# Reading a minibinder's interface with a DUF1292 protein

The surface this binder covers is a stretch of beta sheet, bordered by loops and by helical residues that are largely acidic. It belongs to a DUF1292 domain-containing protein from Paenibacillaceae. Our 87-residue minibinder meets it with a strand, two helices and their neighbouring loops. All structures and binding effects here are computed predictions, not experimental findings.

Target sequence: MILLVEILEASMVYSKEDGHVGKVAFAVENHKQPYEIMLFSKKGKEWSYSLNFLNEPGGEEDIEAVEELLEDDDIYDQLIEAAKSKLQKEA

Starting binder: GKYPSKGGFRFVDKSAKRPLTLKEYLEKLIENYRLRLKYGSKKSAAVYRKWAKGLEENIREAEDEEVRRELEAVLEMVKARLKEALQ

This is the structural model for those sequences.
Amino acid sequence: MILLVEILEASMVYSKEDGHVGKVAFAVENHKQPYEIMLFSKKGKEWSYSLNFLNEPGGEEDIEAVEELLEDDDIYDQLIEAAKSKLQKEA
Amino acid sequence: GKYPSKGGFRFVDKSAKRPLTLKEYLEKLIENYRLRLKYGSKKSAAVYRKWAKGLEENIREAEDEEVRRELEAVLEMVKARLKEALQ
């Protein structure tokens, strides 16, 4: 577990139409607002993400810093693996 | 990412082998808005206002007519969510 990021909730679903769609709520040390990252991959190998505040908006500088944290593959992979561990396959 | 963040959400394709063109970026952004509207957590009105503002900027930047039209459709969906959040 990396001390800067605390995972609050994680999920992932797969469908033929949308591929793998992951969702991770997480807190960042010294940030006032938690975040939500959505993770998308058609085949579960290569990932793209979108980042937002979980609920209420925080400062633009804060979310930009989180974008920089996600350039660290260890942090990024931690979030991906958290979502993948919750994968529910219905189709 | 390569394109300045707007008041909406931020999209990054870490699998990309080369920088995305503006058209490619906006196409992926549209897809990510749709997926987030379908699967994402409900947001506060304040967040949806920021999304709407960012989408308006994206619409002004769009060079392709089809992309612009798709962004406008997403903006309308966000405005509907904003209206619901205010109720």

Each design makes one mutation in the incumbent, the best binder so far. A mutation is carried forward only if its design becomes the new incumbent.

## Arg10 to Tyr

Does the Arg10 to Tyr design bind more tightly than the starting binder? No, it is predicted to bind about as tightly.

Arg10, on the binder's strand, forms salt bridges with the target's Glu60, Glu64 and Glu67. Tyrosine gives these up, but keeps the backbone hydrogen bond to target Leu51 and adds packing against it. Perhaps that packing offsets the lost charge.

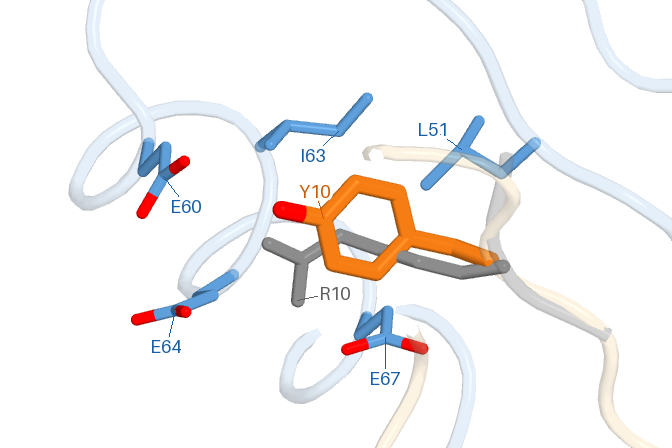
Arg10 (gray) to Tyr (orange), with target Leu51, Glu60, Ile63, Glu64 and Glu67 in blue. Throughout, dashed lines are the polar contacts of just the one model drawn; only those that persist from model to model count as bonds in the text.

## Lys14 to Leu

What would you expect Lys14 to Leu to do to binding, if anything? The prediction is a large weakening.

This loop lysine lies against the target's Tyr49 and Tyr76, hydrogen-bonds to the Leu70 backbone and pairs with Asp73. Leucine holds no lasting contact, the binder shifts, and its Arg36 and Lys43 lose contacts too. The site seems to need a long, positively tipped side chain.

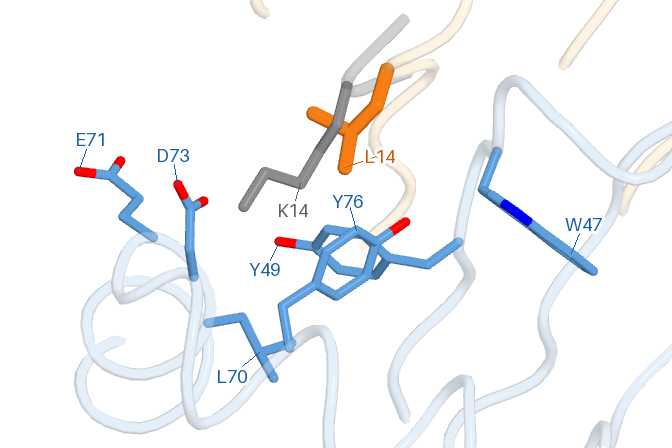
Lys14 to Leu, with target Tyr49, Leu70, Asp73 and Tyr76.

## Tyr39 to Gln

Would Tyr39 to Gln be a step backward? Yes, predicted binding worsens.

From the binder's first helix, Tyr39 covers the target's Val13, Asp18 and Val21. Glutamine preserves the hydrogen bonds to target Asp18 and Lys23, but packs only against Val21. Losing the ring's broad face is the likely cost.

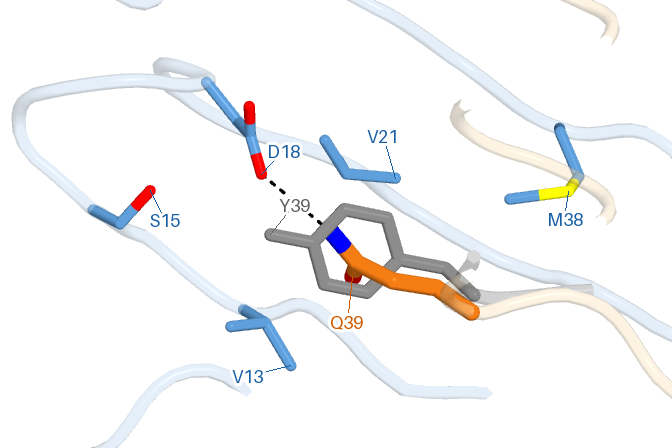
Tyr39 to Gln, with target Val13, Asp18 and Val21.

## Ala46 to Leu

Does Ala46 to Leu make the binder stickier? No, it is modelled as about equally sticky.

Either residue, on the second helix, rests against target Pro57. Elsewhere, the binder's N-terminal segment gains hydrogen bonds while its Arg10 loses salt bridges, changes that may cancel.

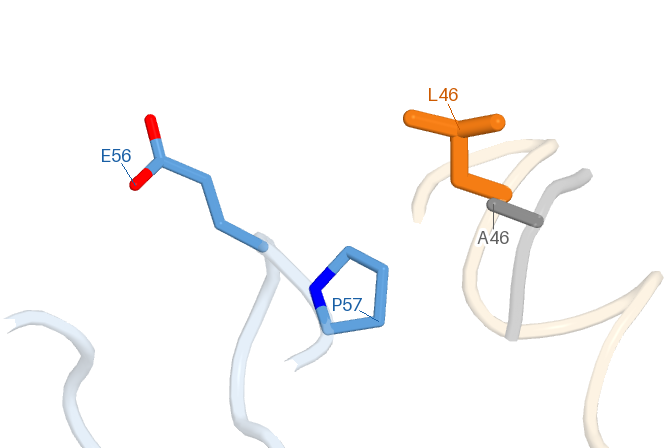
Ala46 to Leu, with target Glu56 and Pro57.

## Gly40 to Ser

Is binding worse or better with Gly40 to Ser? Worse, by prediction.

Gly40, in the loop after the first helix, only grazes the target's Lys23, Glu36 and Met38. Serine settles against Met38, and binder Asn32 gains a hydrogen bond to target Ser50. These gains do not explain the decline; possibly the turn needs glycine's backbone freedom.

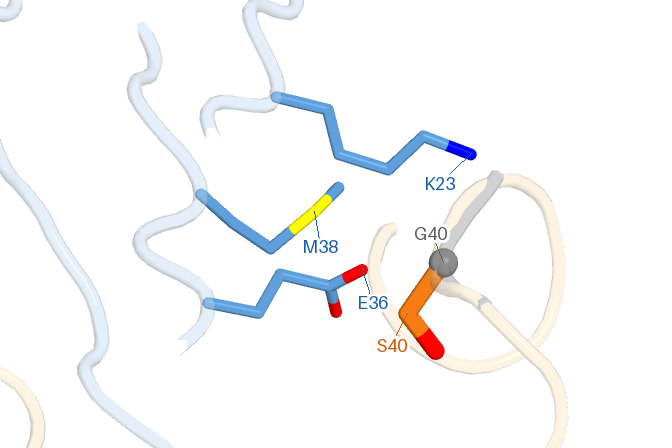
Gly40 to Ser, with target Lys23, Glu36 and Met38.

## Val47 to Ala

Would Val47 to Ala bind any differently from the incumbent? No, computed binding is essentially the same.

The smaller residue still reaches target Pro57 from the second helix, so valine's extra methyl groups apparently add little.

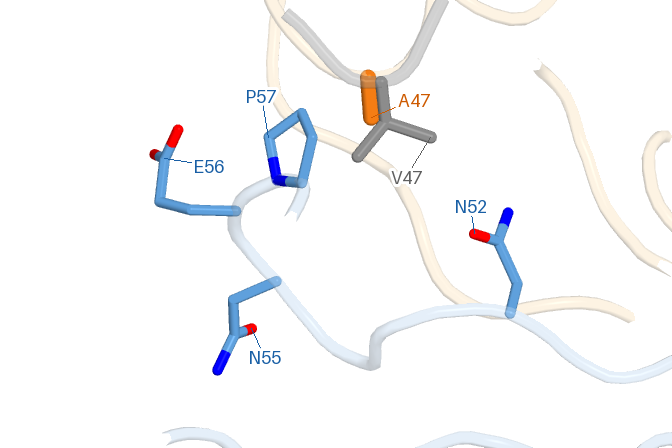
Val47 to Ala, with target Asn52 and Pro57.

## Ser15 to Lys

Does the Ser15 to Lys design hold the target more tightly? No, less tightly, the prediction says.

In the loop after the binder's strand, serine sits against target Glu46. Lysine scarcely reaches it, despite their opposite charges, and the binder's Phe9, Arg10 and Asp13 each lose a contact. The longer side chain may unsettle the adjoining strand.

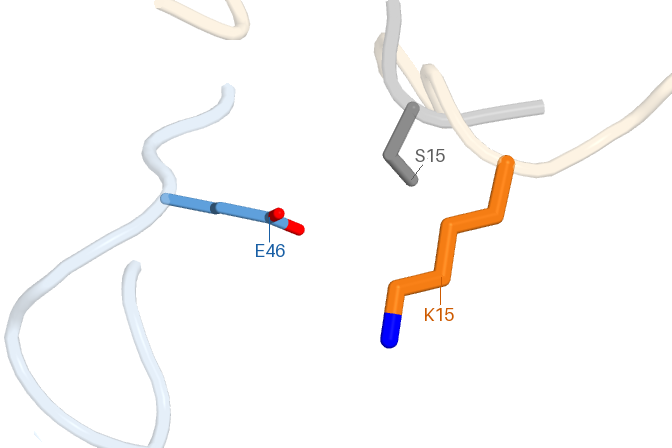
Ser15 to Lys beside target Glu46, with the old binder laid onto the new pose.

## Val47 to Gln

What should Val47 to Gln do to the strength of binding? It is predicted to strengthen it, and this design becomes the incumbent.

Glutamine keeps valine's contact with target Pro57 and extends to Asn52, packing and hydrogen-bonding there. The binder's Trp51 also gains a hydrogen bond to that asparagine, and its Ser44 engages target Asn55 and Glu56 more fully. Reach, which valine and alanine both lack, plausibly helps.

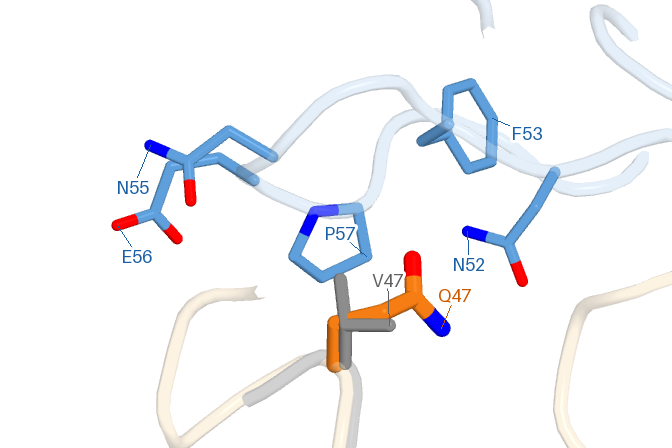
Val47 to Gln, with target Asn52, Asn55, Glu56 and Pro57.

## Tyr39 to Trp

Would Tyr39 to Trp set the binder back? No, in predicted binding it is more like standing still.

Like tyrosine, tryptophan covers the target's Val13 and Val21 and hydrogen-bonds to Asp18. Glutamine here misses Val13, which suggests that an aromatic face spanning both valines matters.

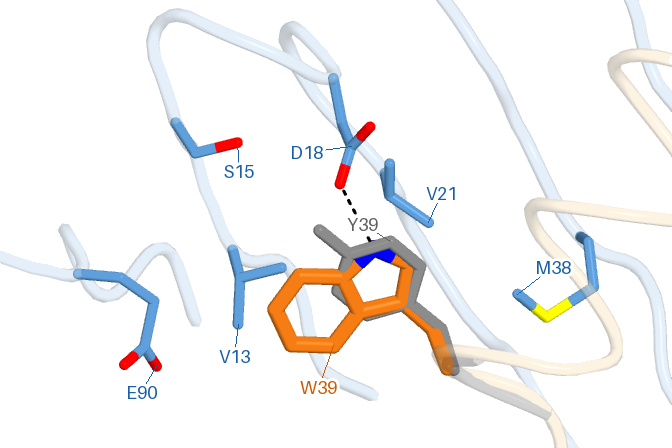
Tyr39 to Trp, with target Val13, Asp18 and Val21.

## Ala46 to Tyr

Is the binder stickier with Ala46 to Tyr? No, its expected grip is about the same.

The ring finds only target Pro57, as alanine does. Elsewhere, one backbone hydrogen bond appears and a few contacts vanish, with no evident net effect.

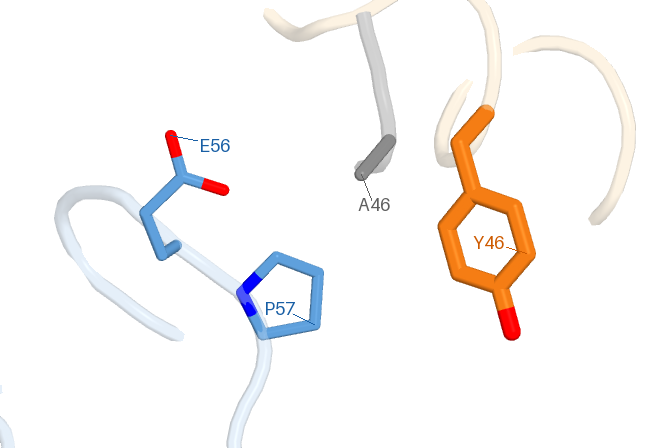
Ala46 to Tyr, with target Glu56 and Pro57.

## Lys50 to Gln

Does Lys50 to Gln make binding worse or better? Neither; predicted binding is about unchanged.

Lysine, on the second helix, leans on target Pro57, whereas glutamine has no stable partner. That contact may be dispensable, or offset by new hydrogen bonds such as the one from binder Gln47 to the backbone of target Asn55.

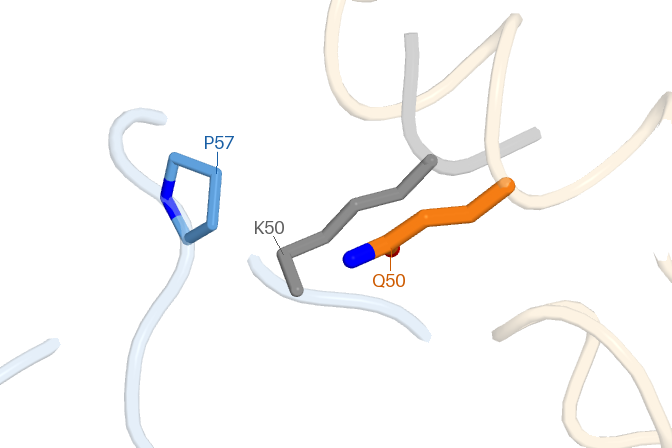
Lys50 to Gln, with target Pro57.

## Gln47 to Met

Would Gln47 to Met change how strongly the binder holds? No, hardly at all in the model.

Methionine loses the hydrogen bond to target Asn52 but packs against Asn52, Phe53 and Pro57. This supports reach, more than that particular bond, as the useful property. Gln47 stays.

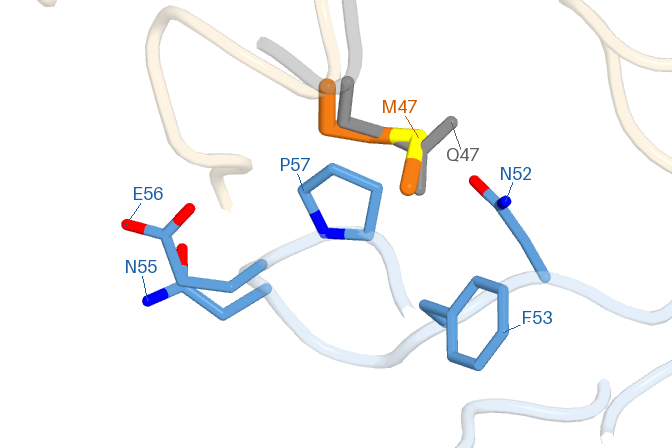
Gln47 to Met, with target Asn52, Phe53 and Pro57.

## Ala46 to Glu

Does the Ala46 to Glu design bind more tightly than the incumbent? No, about as tightly, by prediction.

Glutamate meets target Pro57 just as alanine, leucine and tyrosine do. The position appears tolerant of both bulk and negative charge.

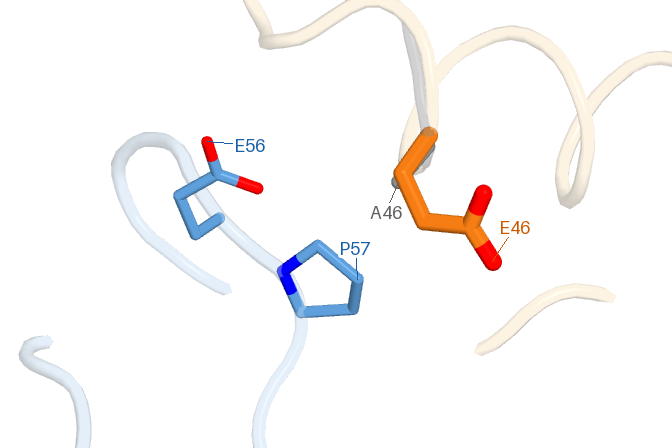
Ala46 to Glu, with target Glu56 and Pro57.

## Lys42 to Tyr

What effect would you expect from Lys42 to Tyr? Probably none, judging by computed binding.

In the loop between the helices, both residues merely brush the target's Leu54 and Asn55, presumably too lightly for their chemistry to count.

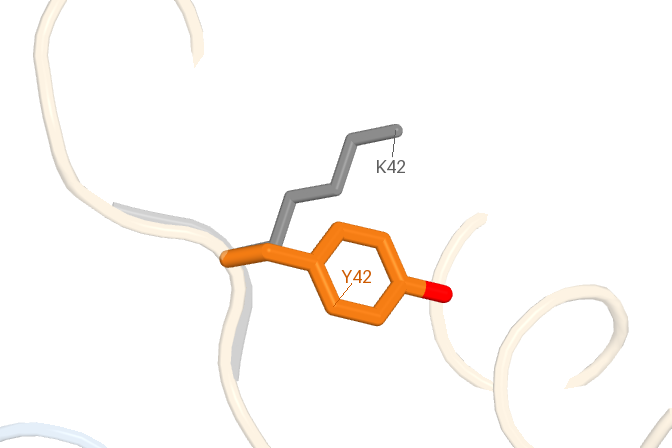
Lys42 to Tyr, with no target residue close enough to draw.

## Arg36 to Asn

Would Arg36 to Asn be a step backward? No, it is a large step forward in predicted binding, and this design becomes the incumbent.

From the first helix, arginine forms a salt bridge with target Glu36 and hydrogen-bonds to the backbones of Glu36 and Ser50. Asparagine keeps only the packing against target Met38 and the hydrogen bond to the Ser50 side chain. Binder Arg10 gains packing against target Leu51, while binder Gln47 loses its hydrogen bond to target Asn52.

These contacts alone do not explain so large a gain. A compact, neutral side chain may fit against the sheet more easily, sparing the cost of burying arginine's charge.

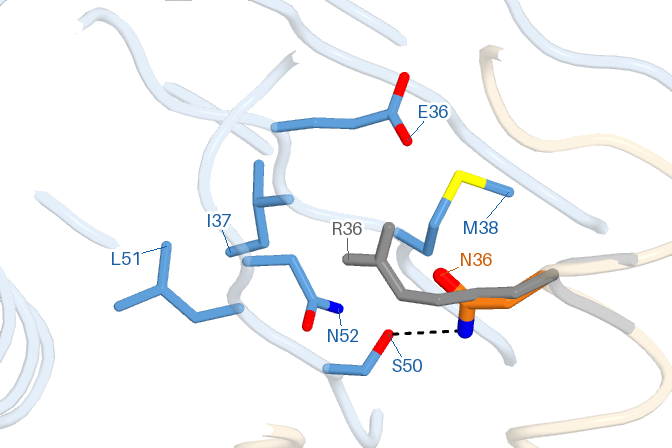
Arg36 to Asn, with target Glu36, Met38, Ser50 and Asn52.

## Ser41 to Thr

Does Ser41 to Thr make the binder stickier? No, it is predicted to be about equally sticky.

Both loop residues hydrogen-bond to target Glu36 through backbone and side chain. Threonine adds packing against target Leu54, while contacts with target Asn55 shift partly from binder Ser44 to Lys42, apparently an even trade. Ser41 stays.

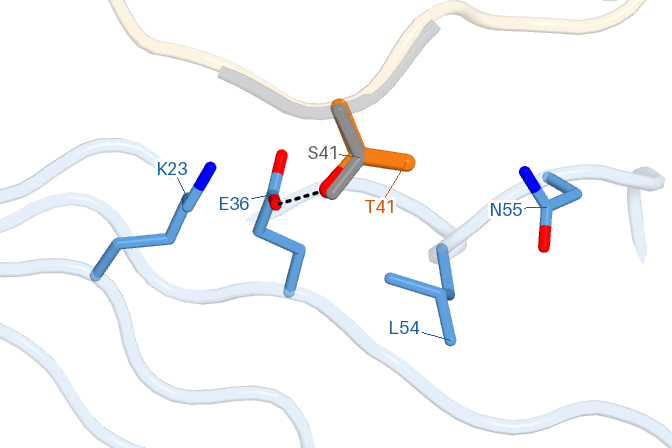
Ser41 to Thr, with target Glu36, Leu54 and Asn55.

## The binder with Val47 to Gln and Arg36 to Asn

The best design overall carries these two mutations. It is predicted to bind far better than the start, with a confidently modelled interface.

Final binder: GKYPSKGGFRFVDKSAKRPLTLKEYLEKLIENYRLNLKYGSKKSAAQYRKWAKGLEENIREAEDEEVRRELEAVLEMVKARLKEALQ

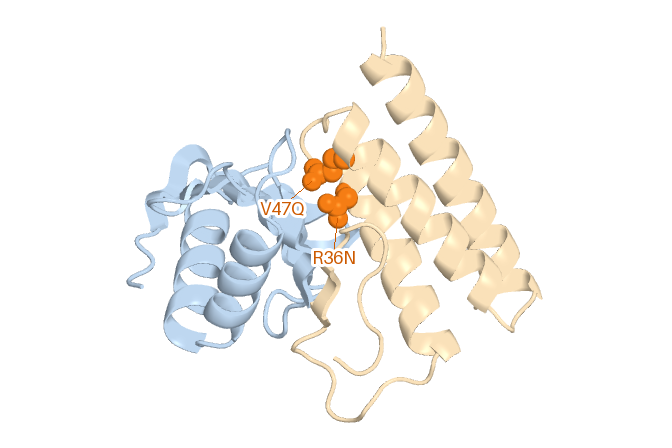
The final complex, with the target pale blue, the binder pale orange, and binder Asn36 and Gln47 as orange spheres.

What, then, does this target want? The predictions favor a binder whose strand pairs, through positions 10 and 12, with the target's Leu51 and Tyr49, followed by a lysine at 14 that reaches target Asp73. On the first helix, they favor compact, polar asparagine over arginine at 36, and a hydrogen-bonding aromatic, tyrosine or tryptophan, at 39. At 47 they favor the longer glutamine or methionine, although Gln47 keeps no steady target contact in the final model.

Binder positions 10, 41, 42, 46 and 50 accept the mutations tried without clear benefit. The predictions argue against leucine at 14 above all, and also against lysine at 15, glutamine at 39 and serine in place of Gly40.